The target is Antigen 84 from Pseudoclavibacter, or possibly one domain of it: MRHRRFNVRSEDVRTKRFNALKFDGCYDVREVDQFLDQAAAALEGHENGEPDQAQIVTAHEVEAVKFTSRVYERGYSAQEVDVFLEELATALGSYESETGAEGVADA

Our starting binder is a nanobody of 113 residues: DVQLVESGGGLVQPGGSLRLSCAASESTDPIVYEAWYRQGPGEQRELVAVIYASGSTRYADSVKGRFTISRDNAKNMVYLLMSNLRPEDTAVYYCNRNGKTPWGQGTQVTVSS

Folding the sequences together gives this model.
């Protein structure tokens, strides 16, 4: 079960829900949704062996992404998003460290 | 919602250069990345170069050192500077934002001796 938390799949990204808050500590919903759509496509590319999709959003881009903060508008909980981004970067990083090998090998 | 129009293609000899342009309409959608793809005759569309919102870039191995992607935010333009062109670079080139459909008509690049 621990591997499932560190091995986020494209479907997990597409079904992920964040609490919507109106006060401090929120990210812009559209920015998060648009980025996660691309991250899901990258994970799906790895899962299906489709290298073009897998190349676009990397663990580096997940670690570097910045979202606009919302204070007086509804947004996604930044804390929940940041935790999920760490899991996402771990999953992407696992695929990327296996570059040149067919199939997935756990650590 | 965004409209992307490619231009700048043409016929060029091996070793030549071209600069492709991609004009994007105004859009409120956040940019994750913009990219150039290409599709040769009878081939699948393949990724050529990516520029992220941060300004970071990545390239397909086949074009590294020869192609440069850039963005001019003031003009809402993305460019692909292609140098030292080879016959295998012959393709229709497409620009795209965030993987969204529909794709534009593309611009033909033909490298022929």
């Amino acid at each position: 079960m621990r591997h499932r938390r560190f091995n986020v799949r494209s479907e997990d990204v597409r079904t992920k829900r964040f609490n919507a808050l109106k006060f401090d500590g929120c990210y812009d919903v559209r920015e998060v949704d648009q980025f996660l759509d691309q991250a899901a496509a990258a994970l799906e590319g790895h899962e299906n062996g489709e290298p073009d999709q897998a190349q676009i959003v990397t663990a580096h881009e997940v670690e570097a992404v910045k979202f606009t903060s919302r204070v007086y508008e509804r947004g996604y909980s930044a804390q929940e998003v940041d935790v999920f981004l760490e899991e996402l970067a771990t999953a992407l990083g696992s695929y990327e460290s296996e570059t040149g090998a067919e199939g997935v090998a756990d650590a | 919602d965004v409209q992307l129009v490619e231009s700048g293609g043409g016929l060029v000899q091996p070793g030549g250069s071209l600069r492709l342009s991609c004009a994007a309409s105004e859009s409120t959608d956040p940019i994750v990345y913009e990219a150039w793809y290409r599709q040769g005759p009878g081939e699948q569309r393949e990724l050529v170069a990516v520029i992220y919102a941060s300004g970071s870039t990545r390239y397909a191995d086949s074009v590294k050192g020869r192609f440069t992607i850039s963005r001019d935010n003031a003009k809402n333009m993305v460019y692909l500077l292609m140098s030292n062109l080879r016959p295998e670079d012959t393709a229709v080139y497409y620009c795209n934002r965030n993987g969204k459909t529909p794709w534009g008509q593309g611009t033909q690049v033909t490298v022929s001796s």

Numbering runs sequentially along each chain, with no antibody scheme. Every structure and outcome here is computed rather than measured, so each verdict on binding is a prediction.

The site is mostly helical. On one side, the binder's CDR1 loop lies across target Arg30, Glu31, Gln34, Phe35 and Gln38, joined by Asn98 from CDR3. On the other, CDR2 meets target Gln55, Ile56 and Glu61, with the binder's framework residue Leu47 also against Ile56. Each step starts from the best design so far, which we'll call the baseline, and a replacement is carried forward only if it improves on that design.

## Step 1: Val32→Ile

We begin in CDR1, where Val32 rests against target Gln34, Phe35 and Gln38. Replacing it with isoleucine is predicted to impair binding, so valine stays. Isoleucine reaches the same target residues, but binder Asn98 loses its contact with Gln34. The extra carbon may crowd its surroundings without finding anything new to touch.

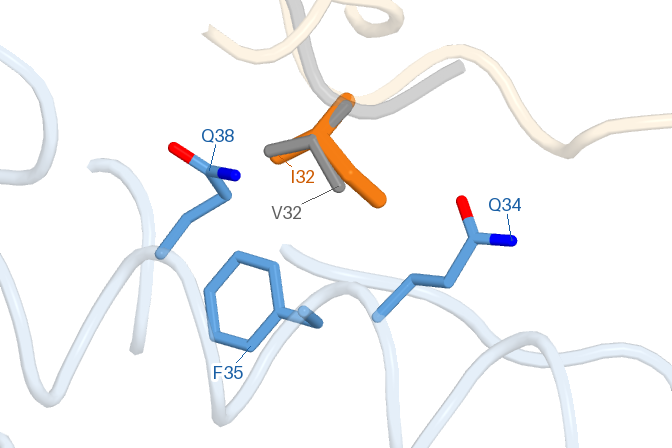
Val32→Ile, with the old side chain in gray, the new one in orange, and target Gln34, Phe35 and Gln38 in blue. Only one of the repeated predictions is pictured each time, with dashes for its possible hydrogen bonds; a bond that most other predictions lack is treated as absent in the text.

## Step 2: Arg58→Pro

Over in CDR2, Arg58 donates a hydrogen bond to the backbone of target Gln55. With proline here, the nanobody is predicted to bind far more weakly, and we keep arginine. The variant cannot be placed reliably on the target. Proline removes the long polar side chain and also restricts the backbone, so it may distort the strand that supports CDR2.

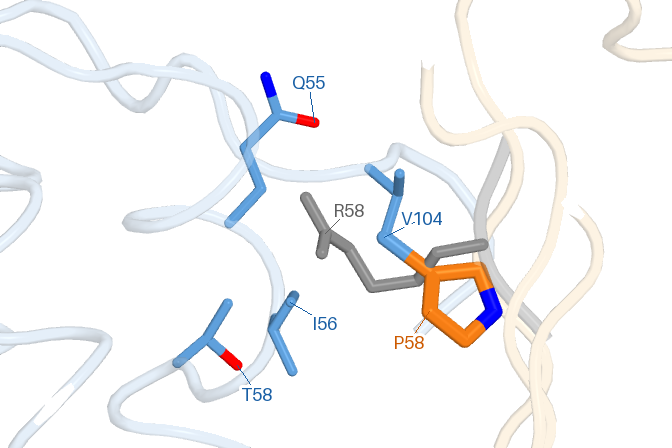
Arg58→Pro, with target Gln55, Ile56 and Thr58.

## Step 3: Tyr52→Arg

Binder Tyr52 lies against target Ile56 and Glu61 and hydrogen-bonds to the Ile56 backbone. Arginine in its place is predicted to improve binding, giving us a new baseline.

Arg52 bonds to the target backbone at both Gln55 and Ile56 while staying against Glu61. Binder Ser54 and Ser56 gain hydrogen bonds to Glu61, though binder Arg58 loses its bond to Gln55. A flexible, positive donor probably suits this patch of backbone oxygens and acid, and may help the loop settle around the glutamate.

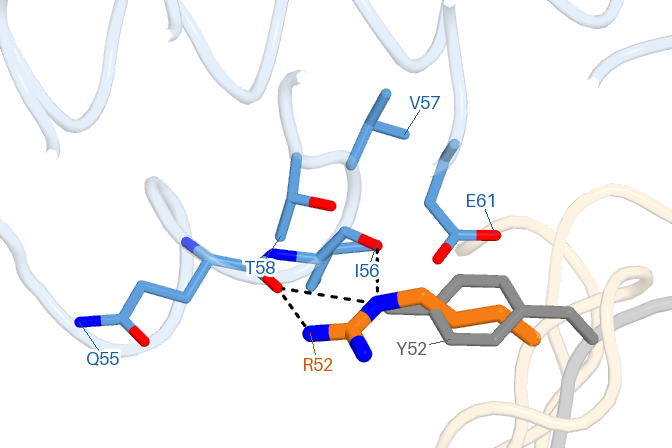
Tyr52→Arg, with target Gln55, Ile56, Thr58 and Glu61.

## Step 4: Ser54→Thr

Now take binder Ser54, with its new hydrogen bond to target Glu61, and make it threonine. This is predicted to impair binding severely, so serine remains. No dependable arrangement of the complex emerges. Since threonine still has a hydroxyl, the likely trouble is its added methyl, which may not fit the shape the loop takes here.

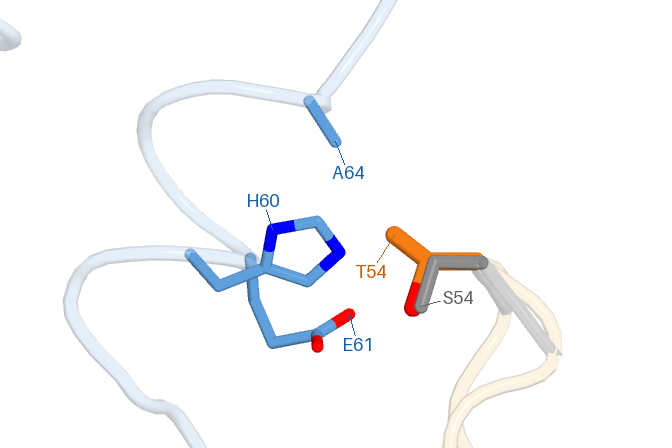
Ser54→Thr laid onto the baseline pose, with target His60, Glu61 and Ala64.

## Step 5: Pro30→Phe

Back in CDR1, Pro30 touches target Arg30, Glu31 and Gln34. The phenylalanine variant is predicted to bind more tightly and becomes the baseline.

The ring keeps target Glu31 and Gln34 and extends to Phe35, Val65 and Phe67. There is a price: binder Asp29 loses its salt bridge to target Arg30, and binder Val32 and Asn98 lose contact with Gln34. Covering that hydrophobic patch, which proline does not reach, apparently outweighs those losses.

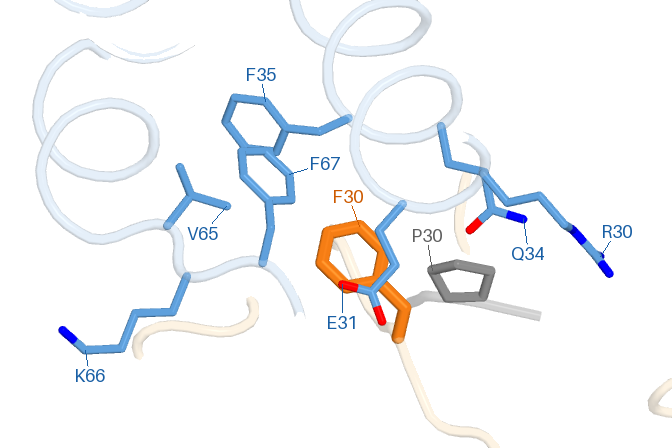
Pro30→Phe, with target Glu31, Gln34, Phe35, Val65 and Phe67.

## Step 6: Arg52→Phe and Lys100→Gly

Here two replacements come together. Binder Arg52 holds the backbone of target Gln55 and Ile56 and leans on Glu61, while Lys100 in CDR3 only grazes target Gln34. The pair is predicted to impair binding greatly, and neither is kept.

The binder shifts on the target. Phe52 touches Ile56 and Glu61 without the hydrogen bonds, and Gly100 makes no lasting contact. Binder Leu47 and Arg58 both let go of target Asp52, breaking a salt bridge in the arginine's case, and Arg58 meets target Thr58 instead. Losing the donor at position 52 is a plausible cause, but we cannot separate it from the glycine's effect.

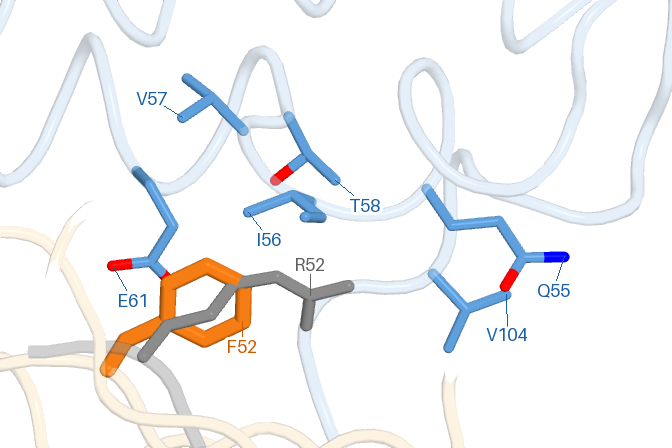
Arg52→Phe, with target Gln55, Ile56, Thr58 and Glu61.

## Step 7: Ser54→Asp

This time binder Ser54, hydrogen-bonded to target Glu61, becomes aspartate. The variant is predicted to bind more weakly, and the baseline stands.

Asp54 finds a hydrogen bond to target His60 but puts its negative charge beside Glu61. Binder Ser56 loses its bond to that glutamate, and binder Arg52 its bond to target Ile56. New contacts, from Arg52 to target Thr58 and from the binder's Ala53 backbone to Glu61, seem too little to offset these losses and the likely repulsion.

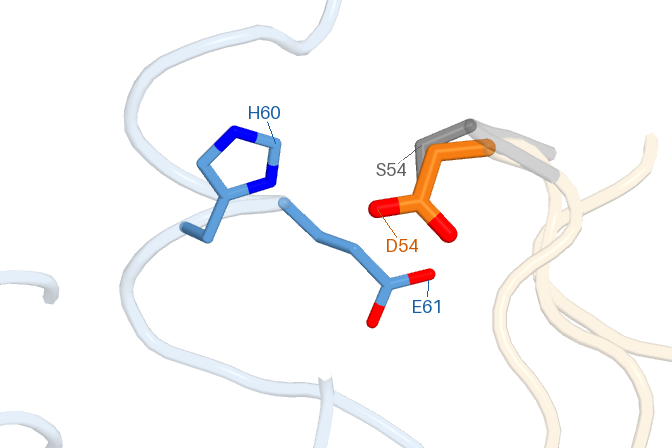
Ser54→Asp, with target His60 and Glu61.

## Step 8: Asn98→Phe

In CDR3, Asn98 uses its backbone to hydrogen-bond to target Gln38. With phenylalanine here, the design is predicted to bind much more weakly, so asparagine stays. We get no trustworthy pose to inspect. You might expect a backbone bond to survive a change of side chain, but a bulky ring could displace the backbone that makes it.

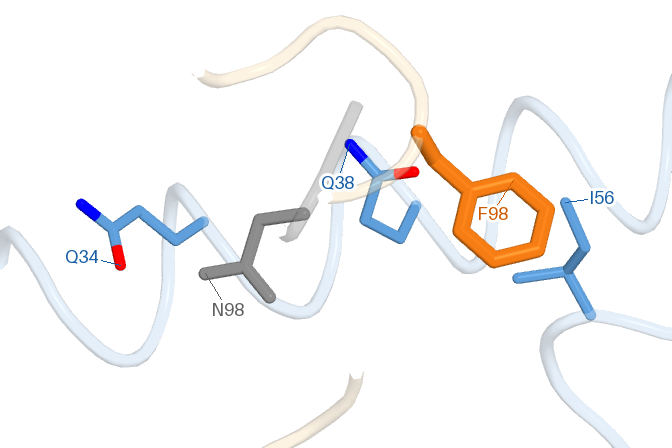
Asn98→Phe laid onto the baseline pose, with target Gln34, Gln38 and Ile56.

## Step 9: Ser54→Lys

What about a positive charge where binder Ser54 bonds to target Glu61? Lysine is predicted to impair binding, and we retain serine. Lys54 settles against target Ala64 without pairing with Glu61, although binder Arg52 gains a salt bridge to that glutamate. The geometry of a short hydroxyl seems to matter more here than an opposite charge.

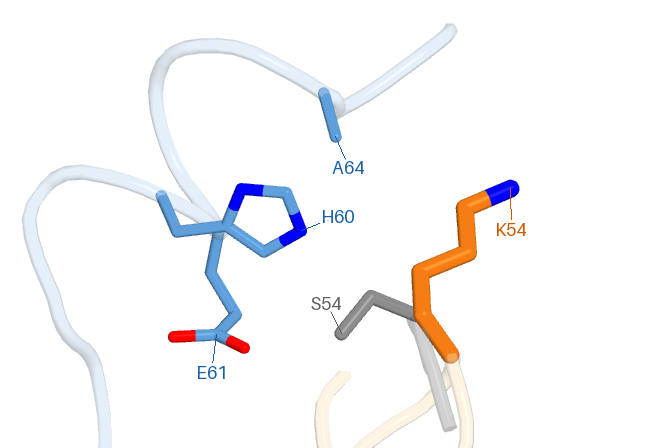
Ser54→Lys, with target His60, Glu61 and Ala64.

## Step 10: Glu34→Asp and Thr101→Ser

The binder's Glu34, in CDR1, and Thr101, in CDR3, have no persistent contact with the target. Trimming them to aspartate and serine is predicted to leave binding about the same, so the baseline is unchanged. The new residues don't engage the target either, which is probably why these conservative replacements matter so little.

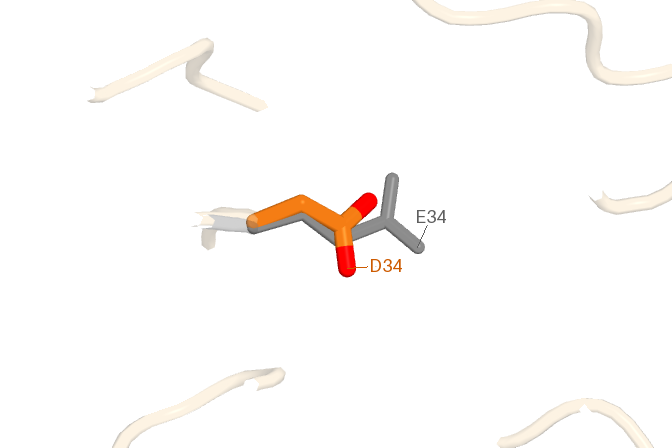
Glu34→Asp, with no target residue near enough to draw.

## Step 11: Tyr33→Arg

Tyr33 in CDR1 spans the two sides of the site, touching target Gln38 and Ile56. Replacing it with arginine is predicted to impair binding sharply, and tyrosine stays. The variant's position on the target is uncertain. A broad ring probably covers the nonpolar isoleucine in a way that a flexible, charged chain cannot.

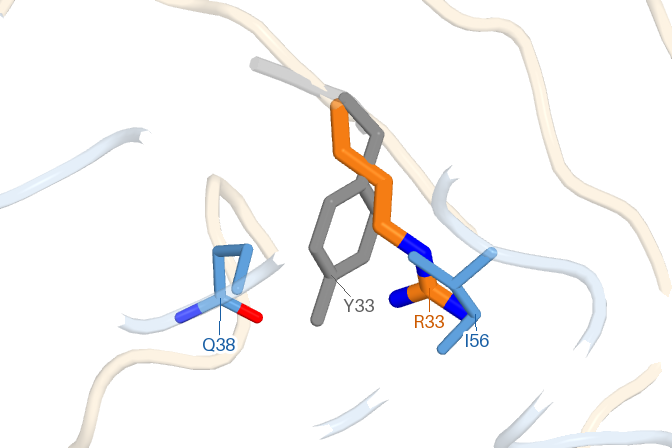
Tyr33→Arg laid onto the baseline pose, with target Gln38 and Ile56.

## Step 12: Ala53→Phe and Ser56→Thr

Both of these replacements are in CDR2, where Ala53 just brushes target Glu61 and Ser56 hydrogen-bonds to it. The double variant is predicted to bind more tightly, and both go into the baseline.

Phe53 nestles among target Phe35, Glu61, Ala64 and Val65. Thr56 keeps the bond to Glu61 and adds contact with target His60. Elsewhere, binder Asp29 regains its salt bridge to target Arg30, the Leu47 backbone bonds to target Asp52, and Arg52 reaches target Thr58. In exchange, binder Phe30 leaves target Phe67, Arg52 loses its bond to target Ile56, and Arg58 its salt bridge to target Asp52. Burying more nonpolar surface is the likely benefit, though we can't assign it to either replacement alone.

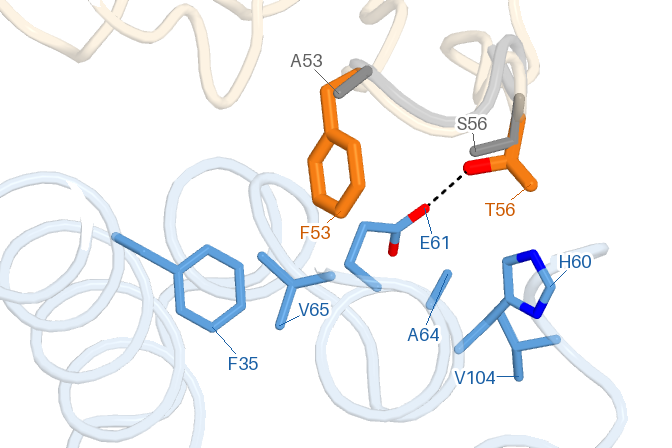
Ala53→Phe and Ser56→Thr, with target Phe35, His60, Glu61, Ala64 and Val65.

## Step 13: Phe30→Glu

Binder Phe30 now sits against target Glu31, Phe35 and Val65. With glutamate there, the nanobody is predicted to bind far more weakly, so the ring is retained. No convincing pose is found. Presumably a carboxylate is doubly unwelcome, facing hydrophobic residues and lying near the target's own Glu31.

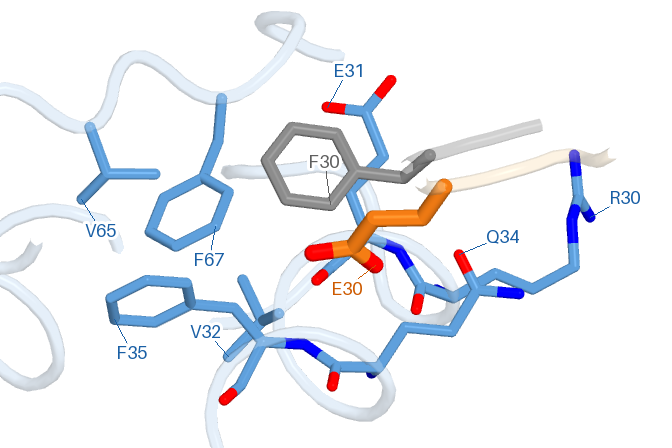
Phe30→Glu laid onto the baseline pose, with target Arg30, Glu31, Phe35 and Val65.

## Step 14: Ser54→Phe

Binder Ser54 both touches target Glu61 and hydrogen-bonds to it. Putting phenylalanine here, next to Phe53, is predicted to impair binding heavily, and serine stays. The new ring contacts target Ala64, but the bond to Glu61 is gone, Phe53 loses Ala64, and binder Thr56 loses target His60. The neighboring rings appear to compete for the same surface.

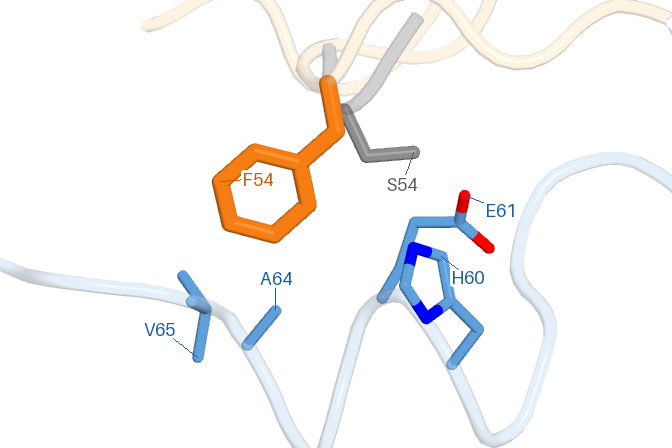
Ser54→Phe, with target His60, Glu61, Ala64 and Val65.

## Step 15: Phe30→Ser

Next, binder Phe30 trades the ring that meets target Glu31, Phe35 and Val65 for a small, neutral serine. This design is predicted to bind much more weakly and is set aside. It has no reliable placement on the target. Because serine carries no charge, the result suggests that losing hydrophobic cover is costly even without any repulsion.

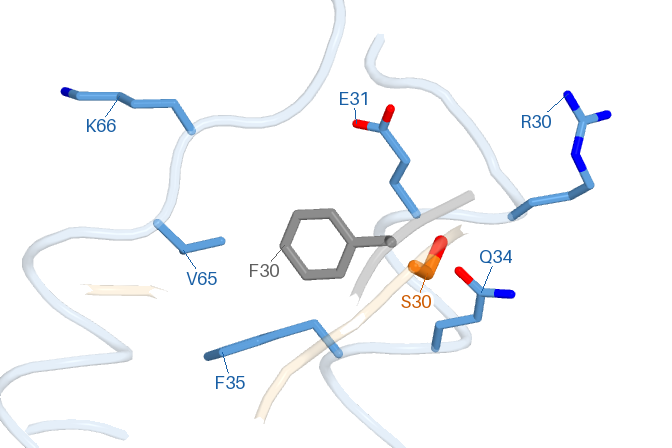
Phe30→Ser laid onto the baseline pose, with target Glu31, Gln34, Phe35 and Val65.

## Step 16: Phe53→Ser and Thr56→Ser

Binder Phe53 contacts target Phe35, Glu61, Ala64 and Val65, while binder Thr56 touches His60 and bonds to Glu61. Changing both to serine is predicted to impair binding, so the baseline holds.

Ser53 makes no sustained contact, and Ser56 keeps only the Glu61 bond. Binder Phe30 swaps target Val65 for Phe67, while the Asp29 salt bridge and the Leu47 backbone bond from the binder disappear. Lost nonpolar contact is a reasonable explanation, but again the two positions change together.

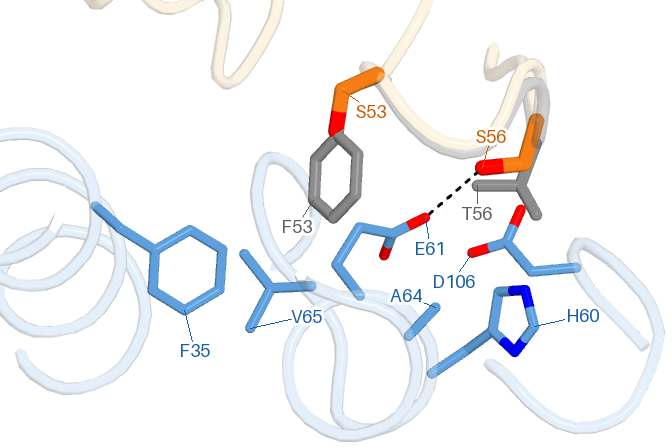
Phe53→Ser and Thr56→Ser, with target Phe35, His60, Glu61, Ala64 and Val65.

## Step 17: Arg52→Asn

In this baseline, binder Arg52 bonds to the backbone of target Gln55, lies along Thr58 and Glu61, and forms a salt bridge with Glu61. The asparagine variant is predicted to bind far more weakly, and arginine stays.

Asn52 still makes hydrogen bonds, to target Glu61 and the Ile56 backbone, but the salt bridge is gone. Binder Leu47 loses its bond to target Asp52, Ser54 its close packing with Glu61, and Thr56 its contact with target His60. So hydrogen bonding alone seems insufficient without arginine's reach and charge.

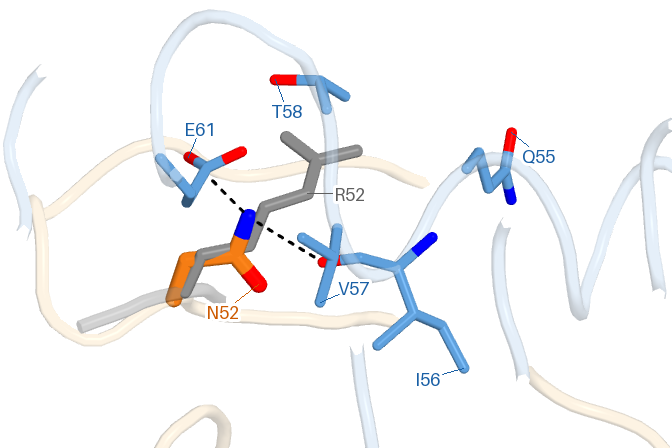
Arg52→Asn, with target Gln55, Ile56, Thr58 and Glu61.

## Step 18: Asn98→Tyr

We return to binder Asn98 and its backbone bond to target Gln38, now with tyrosine as the replacement. This is predicted to impair binding greatly, so we keep asparagine. As with phenylalanine, the complex cannot be modeled with confidence. Adding a hydroxyl brings no rescue, which points toward the ring's bulk as the problem.

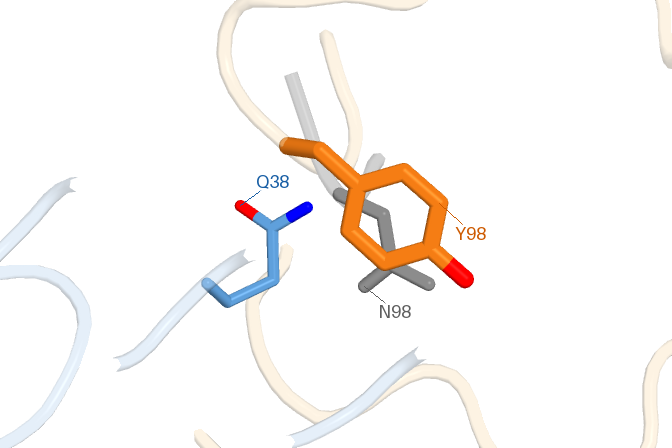
Asn98→Tyr laid onto the baseline pose, with target Gln38.

## Step 19: Val32→Tyr and Arg52→Lys

Binder Val32 rests on target Phe35 and Gln38, and binder Arg52 links target Gln55, Thr58 and Glu61. With tyrosine and lysine in their places, the design is predicted to bind much more weakly, and neither is adopted. There is no settled pose to explain why. Tyrosine may be too large where even isoleucine is disfavored, and lysine lacks arginine's broad hydrogen-bonding head, but either or both could be responsible.

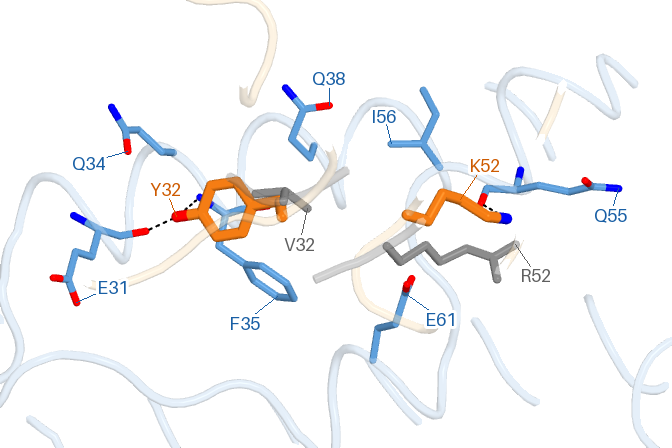
Val32→Tyr and Arg52→Lys, with target Gln34, Phe35, Gln38, Gln55, Ile56 and Glu61.

## What this target wants

The best design overall carries Pro30→Phe, Tyr52→Arg, Ala53→Phe and Ser56→Thr. Its interface is modeled with confidence, and it is predicted to bind far more tightly than the starting nanobody.

Here is its sequence: DVQLVESGGGLVQPGGSLRLSCAASESTDFIVYEAWYRQGPGEQRELVAVIRFSGTTRYADSVKGRFTISRDNAKNMVYLLMSNLRPEDTAVYYCNRNGKTPWGQGTQVTVSS

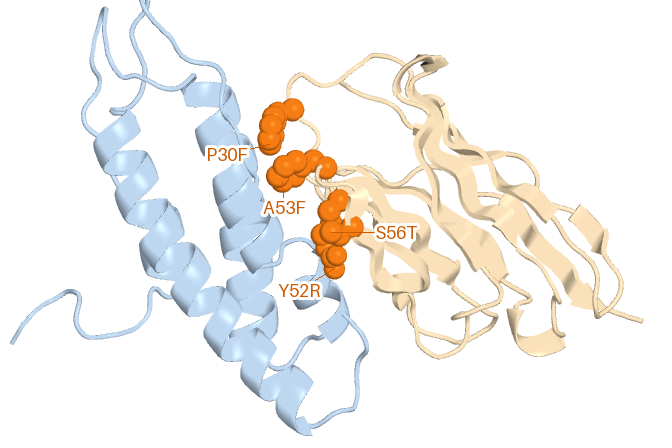
The whole final complex, with the target in pale blue, the binder in pale orange, and side chains that differ from the start as orange spheres.

So what should you take away? First, the predictions favor large hydrophobic side chains over target Phe35 and Val65, supplied here by binder Phe30 and Phe53. The evidence is direct for Phe30, while Phe53 shares its credit with Thr56.

Second, they favor hydrogen-bond donors around target Glu61: a long, positive arginine at binder position 52, a small, unbranched serine at 54, and a hydroxyl at 56.

Third, they favor keeping a compact valine at binder position 32, a tyrosine ring at 33 and asparagine at 98, all meeting target Gln38. Binder Asp29, Leu47 and Arg58 complete the interface, at target Arg30, Asp52 and Gln55 respectively.

On the binder, the predictions argue against small polar or acidic residues at 30, extra bulk at 32, arginine at 33, proline at 58 and aromatic rings at 98. They also disfavor every larger residue tried at 54, even threonine. Added bulk is expected to pay where it reaches the target's hydrophobic patch and leaves the polar contacts around Glu61 intact.